# Designing a nanobody against an Acidobacteriota GTPase

Target, a GTPase from an Acidobacteriota bacterium (possibly one domain of it): MFNQLLESITNKVEGTLGAIVMGMDGISIEKRLPAGDTNIEAMAAEYTSLLKASSTAAQEIGQGPLEELIVSTDSSLITIRMITPEYFLLLLLNKDGNLGRARFELKKAKHVLARELVI

Starting nanobody, numbered sequentially along its chain: QVQLQESGGGLVQAGGSLRLSCAASGSVDSGNTMGWYRQAPGKEREFVAGITGDGSTGYADSVKGRFTISRDNAKNTVYLQMNSLKPEDTAVYYCAVSLLSAPVSYFRRGKVRLYWGQGTQVTVSS

A model of the two together, with the target as the first chain:
Amino acid sequence: MFNQLLESITNKVEGTLGAIVMGMDGISIEKRLPAGDTNIEAMAAEYTSLLKASSTAAQEIGQGPLEELIVSTDSSLITIRMITPEYFLLLLLNKDGNLGRARFELKKAKHVLARELVI
Amino acid sequence: QVQLQESGGGLVQAGGSLRLSCAASGSVDSGNTMGWYRQAPGKEREFVAGITGDGSTGYADSVKGRFTISRDNAKNTVYLQMNSLKPEDTAVYYCAVSLLSAPVSYFRRGKVRLYWGQGTQVTVSS
Repeated sequence: MFNQLLESITNKVEGTLGAIVMGMDGISIEKRLPAGDTNIEAMAAEYTSLLKASSTAAQEIGQGPLEELIVSTDSSLITIRMITPEYFLLLLLNKDGNLGRARFELKKAKHVLARELVI
Repeated sequence: QVQLQESGGGLVQAGGSLRLSCAASGSVDSGNTMGWYRQAPGKEREFVAGITGDGSTGYADSVKGRFTISRDNAKNTVYLQMNSLKPEDTAVYYCAVSLLSAPVSYFRRGKVRLYWGQGTQVTVSS
């Protein structure tokens, strides 16, 4: 079922290169690579430290829990949505990808995935 | 909707063998991690064995070397071959599934939500 959720996201969001659900411990739970050529697990694991630092910073200034993180490079867009404090959903897009649609679909997917994960 | 149907339980003498089956349907597909837990009278439900969609397995120490988990993706069914059975293996055996493809370690640690079958009784007489 949740393979189909990630498949739906990657089909609906123009420019998607891959999607992954990962724990803050760096362990992959679900992934989808439409092209099949990116090591999305290794890439996503690198972002766990940044997510922890960002969450800590937000808490330190009383801004509440981190909800999303967006990283733009000259070659790609990475959009990350927290599912729970311990799990996140990452979508990798090429530079022409539809970020707005990506953010919308990840927000919807967060609620479905949260039901399947224990805090 | 998750539907799990266990079968293959029964009464067996110590040293004997049984093969449990769990047929999954509804929201369950071949990518979902599945496995077995058991609950003896007066005890907490405990992990026995798990298998991922791609065939990675994990076992409780108490059954390692005696029990083998396998799956038939065409039938959406998982099996537990239980050999060299002991009286302490007596329990209700429950099939369980995660709707994610999580590692067996997440399945056994309760890091993911599990859906349960009705259970099948295994009784090992001395």

All structures and binding effects here are computed, not measured.

1. Consider leucine 99 to valine with valine 112 to glutamate, both in the binder's CDR3 loop. Relative to the starting design, our first incumbent, predicted affinity is lowered. Neither molecule settles into a reliable binding position, so contacts cannot explain the difference.

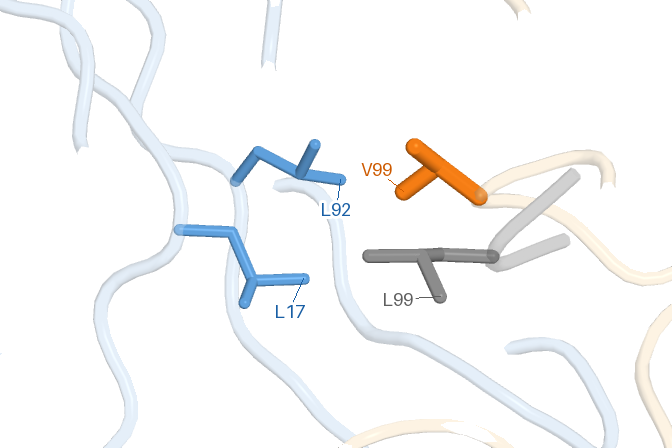
Leucine 99 to valine near target Leu17 and Leu92, with the old binder laid onto the new pose (old side chain gray, new orange, target residues blue). Here and below, any dashes link polar atoms that lie close in one sampled model; the description keeps to bonds found in a majority of the models.

2. Of the incumbent and the CDR3 variant leucine 100 to serine, the better predicted binder is the variant, by far. A well-defined complex appears, with Ser100 against target Phe2. Leucine is the more usual partner for an aromatic ring, so the likely lesson is size: the smaller residue may let the loop approach. Ser100 is carried forward.

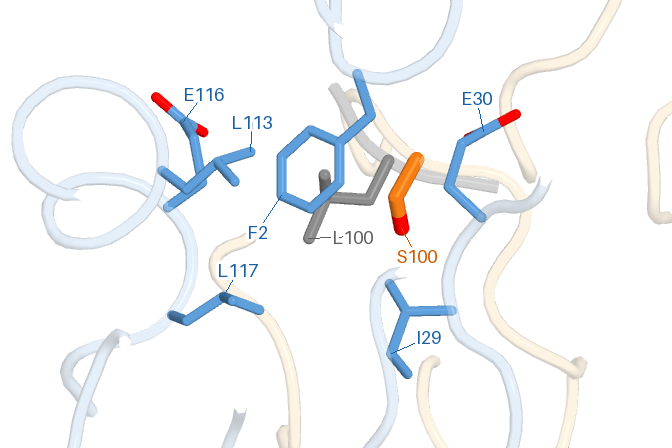
Leucine 100 to serine, with target Phe2, Ile29 and Glu30.

3. In silico, the valine 112 to isoleucine variant's affinity is on par with the incumbent's. Val112 only grazes target Ile29, Tyr87, Glu116 and Leu117, whereas the longer isoleucine packs against target Phe2 and Leu117. The hydrophobic match is sensible but brings no clear gain, and the incumbent stays.

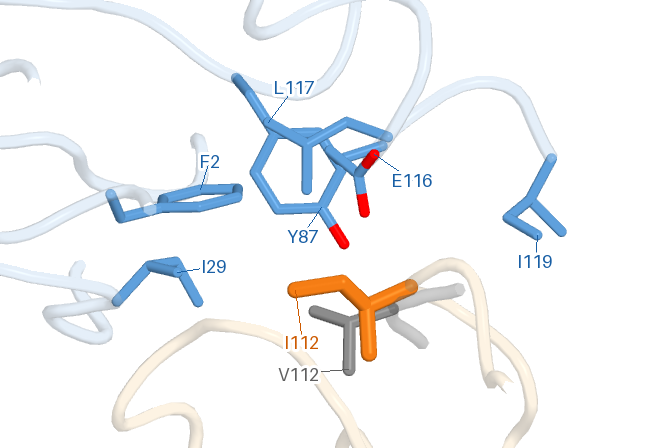
Valine 112 to isoleucine, with target Phe2, Tyr87 and Leu117.

4. Consider valine 112 to isoleucine together with tyrosine 115 to histidine, also in CDR3. Predicted affinity is raised. Ile112 rests on target Leu117, while His115 keeps tyrosine's hydrogen bond to target Glu116 but loses its packing there. Since isoleucine alone made little difference, the gain probably comes from histidine or the pairing, though the contacts do not show why. Both mutations are kept.

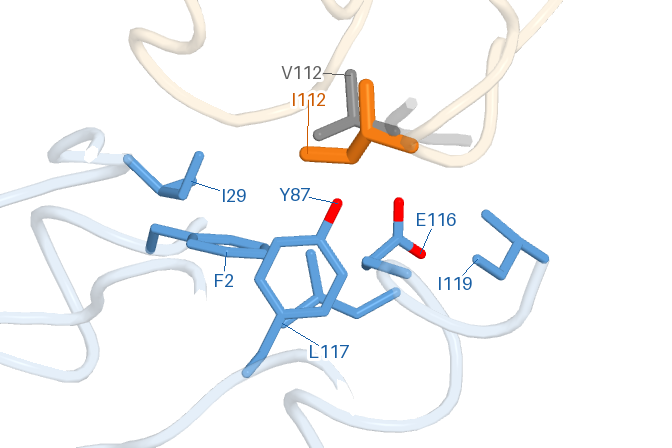
Valine 112 to isoleucine, with target Phe2, Glu116 and Leu117.

5. Between the incumbent and a variant carrying serine 100 to valine and CDR3 arginine 113 to lysine, predictions strongly favor the incumbent. Ser100 lay against target Phe2, and Arg113 held target Glu116 through a backbone hydrogen bond, packing and a salt bridge. The variant has no dependable pose. Branched valine may crowd the loop, or lysine may lack arginine's reach and broad charged tip.

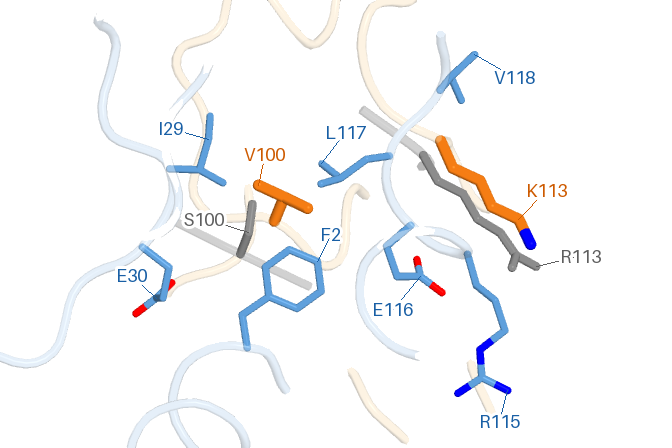
Arginine 113 to lysine and serine 100 to valine, with target Phe2 and Glu116.

6. Computed affinity declines for the CDR3 variant proline 103 to valine. Proline packs against target Ile27, which valine only brushes, and new packing of binder Tyr106 on target Asp25 does not compensate. Proline's ring probably supplies both a contact surface and a constraint on the loop's shape.

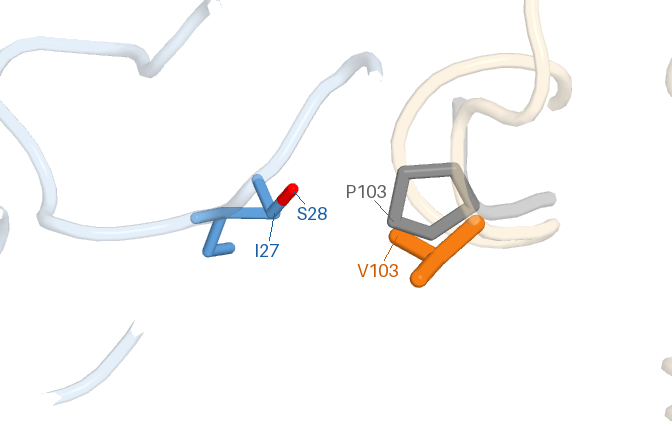
Proline 103 to valine, with target Ile27 and Ser28.

7. Consider aspartate 29 to threonine in CDR1 with tyrosine 106 to asparagine in CDR3. Predicted affinity falls sharply, and the binding position becomes uncertain. Binder Asp29 had hydrogen-bonded to target Asn3. Tyr106 had hydrogen-bonded to target Asp25 while packing on target Ile27, Ile29 and Tyr87. Asparagine cannot replace that aromatic surface, a plausible cause, although either mutation may contribute.

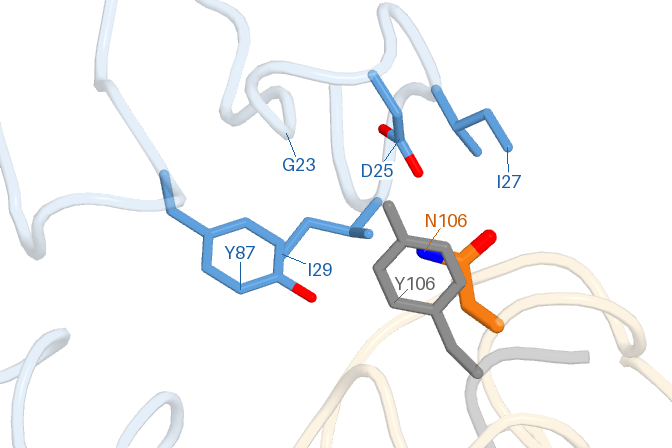
Tyrosine 106 to asparagine, with target Asp25, Ile27, Ile29 and Tyr87.

8. Of the incumbent and the CDR3 variant serine 100 to asparagine plus glycine 110 to tyrosine, the incumbent is predicted to bind far better. Ser100 met target Phe2 and Gly110 skimmed target Ile119, but the variant cannot be placed reliably. This fits a need for smallness at position 100, without excluding harm from the tyrosine.

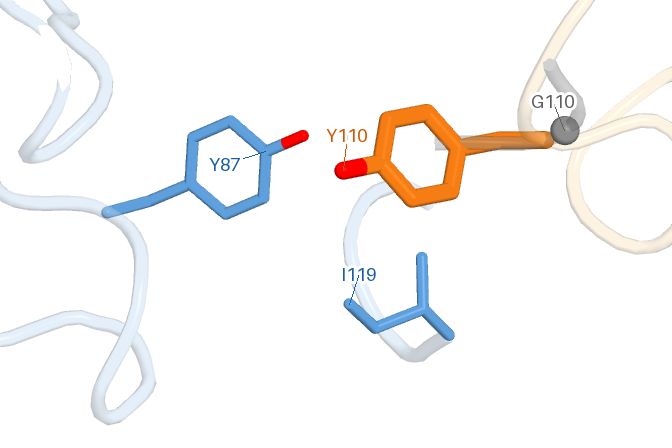
Glycine 110 to tyrosine near target Tyr87 and Ile119, with the variant laid onto the earlier design's pose.

9. In silico, leucine 99 to arginine with histidine 115 to tyrosine greatly weakens affinity. Arg99 retains leucine's packing on target Met1 and backbone bond to target Phe2, adding a backbone bond to Met1 and a salt bridge to target Glu116. Tyr115 keeps the hydrogen bond to Glu116 and packs on it again. However, binder Arg113 loses its own bridge to Glu116, suggesting that the two arginines compete. More contacts need not mean a better design.

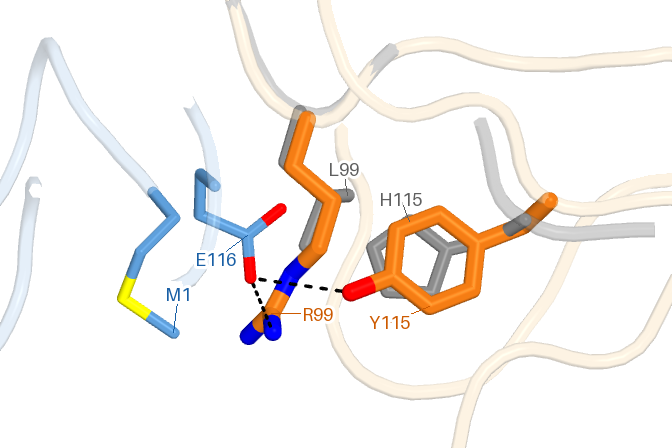
Leucine 99 to arginine and histidine 115 to tyrosine, with target Met1 and Glu116.

10. Consider aspartate 29 to phenylalanine with arginine 113 to glutamine. Predicted affinity is much lower. Phe29 trades a hydrogen bond with target Asn3 for packing. Gln113 keeps the backbone bond and packing with target Glu116 and reaches target Val118, but being neutral, it forms no salt bridge. Binder Leu99 also leaves target Met1. The added packing apparently cannot offset these losses.

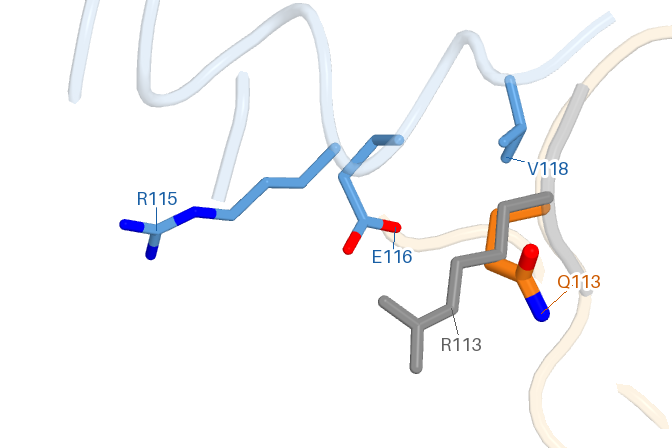
Arginine 113 to glutamine, with target Arg115, Glu116 and Val118.

11. Set against the CDR3 variant alanine 102 to proline plus arginine 113 to isoleucine, the incumbent is by far the better predicted binder. Ala102 packed on target Ile29 and Arg113 paired with target Glu116, whereas the variant finds no convincing pose. Proline has no backbone NH to donate and isoleucine has no charge, so either could be responsible.

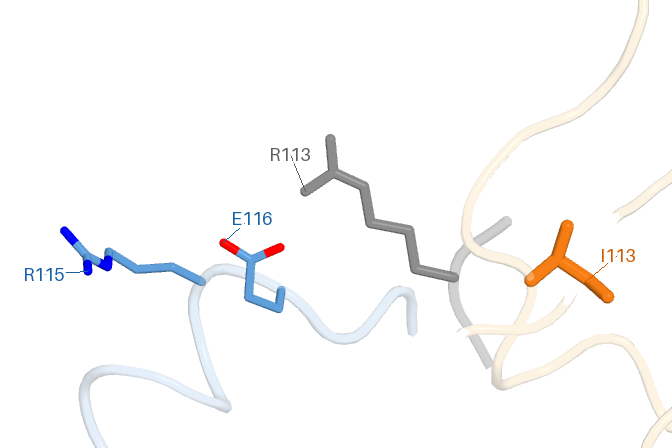
Arginine 113 to isoleucine, with target Arg115 and Glu116.

12. Modelled affinity drops steeply for leucine 99 to lysine with proline 103 to alanine. Lys99 preserves the contacts with target Met1 and Phe2, and packs and forms a salt bridge with target Glu116. Again, binder Arg113 loses its bridge. Ala103 loses proline's hold on target Ile27, and binder Ser101 its backbone bond to target Ile29. Extra packing, of binder Tyr106 on target Asp25 and binder Ile112 on target Phe2, does not make up the difference. Both charge competition and a looser loop are plausible.

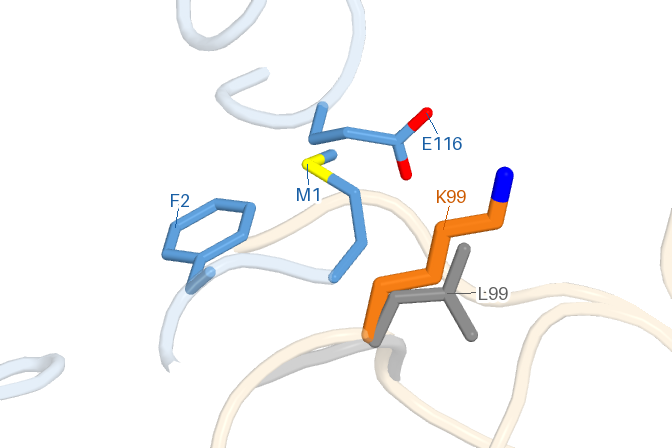
Leucine 99 to lysine, with target Met1, Phe2 and Glu116.

13. Consider isoleucine 112 to valine with histidine 115 to serine. Predicted affinity is greatly lowered, and no trustworthy pose remains. Ile112 had packed on target Leu117, and His115 had hydrogen-bonded to target Glu116. Valine was tolerated earlier alongside Tyr115, so suspicion falls on serine, which may be too short to reach the glutamate.

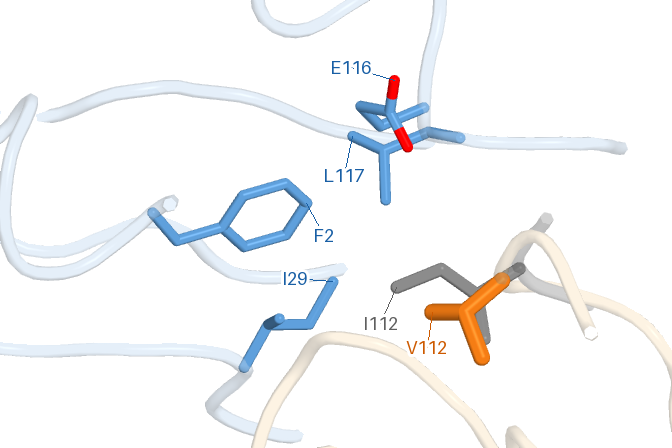
Isoleucine 112 to valine, with target Phe2, Glu116 and Leu117.

14. Of the incumbent and the variant glycine 110 to threonine plus arginine 113 to tyrosine, predictions favor the incumbent by a wide margin. With the pose unresolved, neither Gly110's light touch on target Ile119 nor Arg113's hold on target Glu116 has a clear counterpart. Lost charge is a reasonable suspect, but branched threonine might also distort the loop.

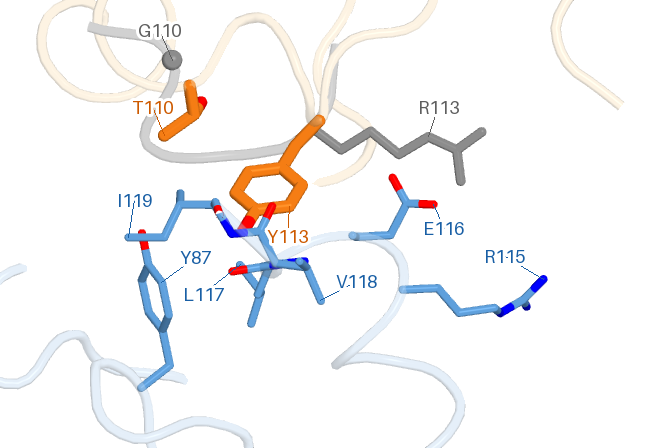
Arginine 113 to tyrosine and glycine 110 to threonine near target Glu116 and Ile119, with the variant laid onto the earlier design's pose.

15. In silico, CDR1 serine 27 to glutamine with glycine 110 to arginine improves affinity over the incumbent. Like their predecessors, Gln27 only grazes target Met1 and Arg110 only grazes target Ile119. The gains lie nearby: binder Lys111 forms a salt bridge with target Asp25, and binder Ile112 packs on target Phe2. The loop may have shifted favorably, though neither mutation can be credited alone. Both are kept.

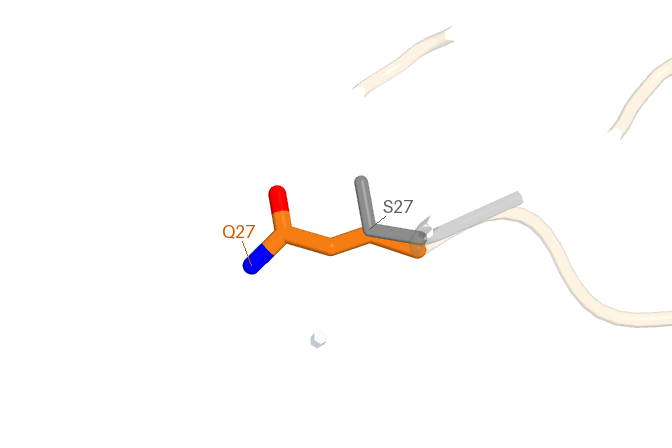
Serine 27 to glutamine, with no target residue close enough to be drawn.

This last variant is the best overall. It carries Gln27, Ser100, Arg110, Ile112 and His115, has a confidently modelled interface, and is predicted to bind far better than the start.

Final sequence: QVQLQESGGGLVQAGGSLRLSCAASGQVDSGNTMGWYRQAPGKEREFVAGITGDGSTGYADSVKGRFTISRDNAKNTVYLQMNSLKPEDTAVYYCAVSLSSAPVSYFRRRKIRLHWGQGTQVTVSS

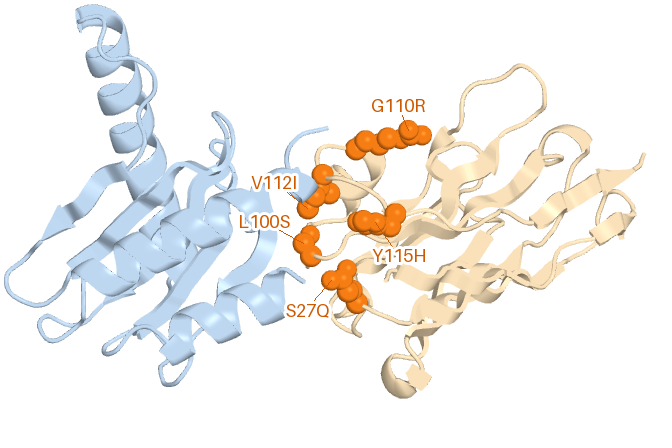
The whole final complex, with the target pale blue, the binder pale orange and side chains that differ from the start as orange spheres.

The predictions favor an interface carried by CDR3. At the target's N-terminus, they favor leucine at binder position 99 against Met1, with a small serine at 100 against Phe2. Binder Ser101 and Ala102 bond through their backbones to target Ile29, and Ser101 also hydrogen-bonds to target Glu30. The hydrophobic surface suits Pro103 on target Ile27, aromatic Tyr106 across target Ile27, Ile29 and Tyr87, and an aliphatic residue at 112 beside target Phe2 and Leu117.

The target's acidic residues call for polar partners: binder Lys111 and Tyr106 for Asp25, and binder Arg113 and His115 for Glu116. Arg113 keeps its backbone bond and packing in the final model, although its salt bridge is not evident there.

The predictions disfavor replacing Pro103. On the weaker evidence of paired mutations, they also disfavor a positive charge at 99, anything larger than serine at 100, proline at 102, a very short side chain at 115, and giving up binder Asp29, Tyr106 or Arg113.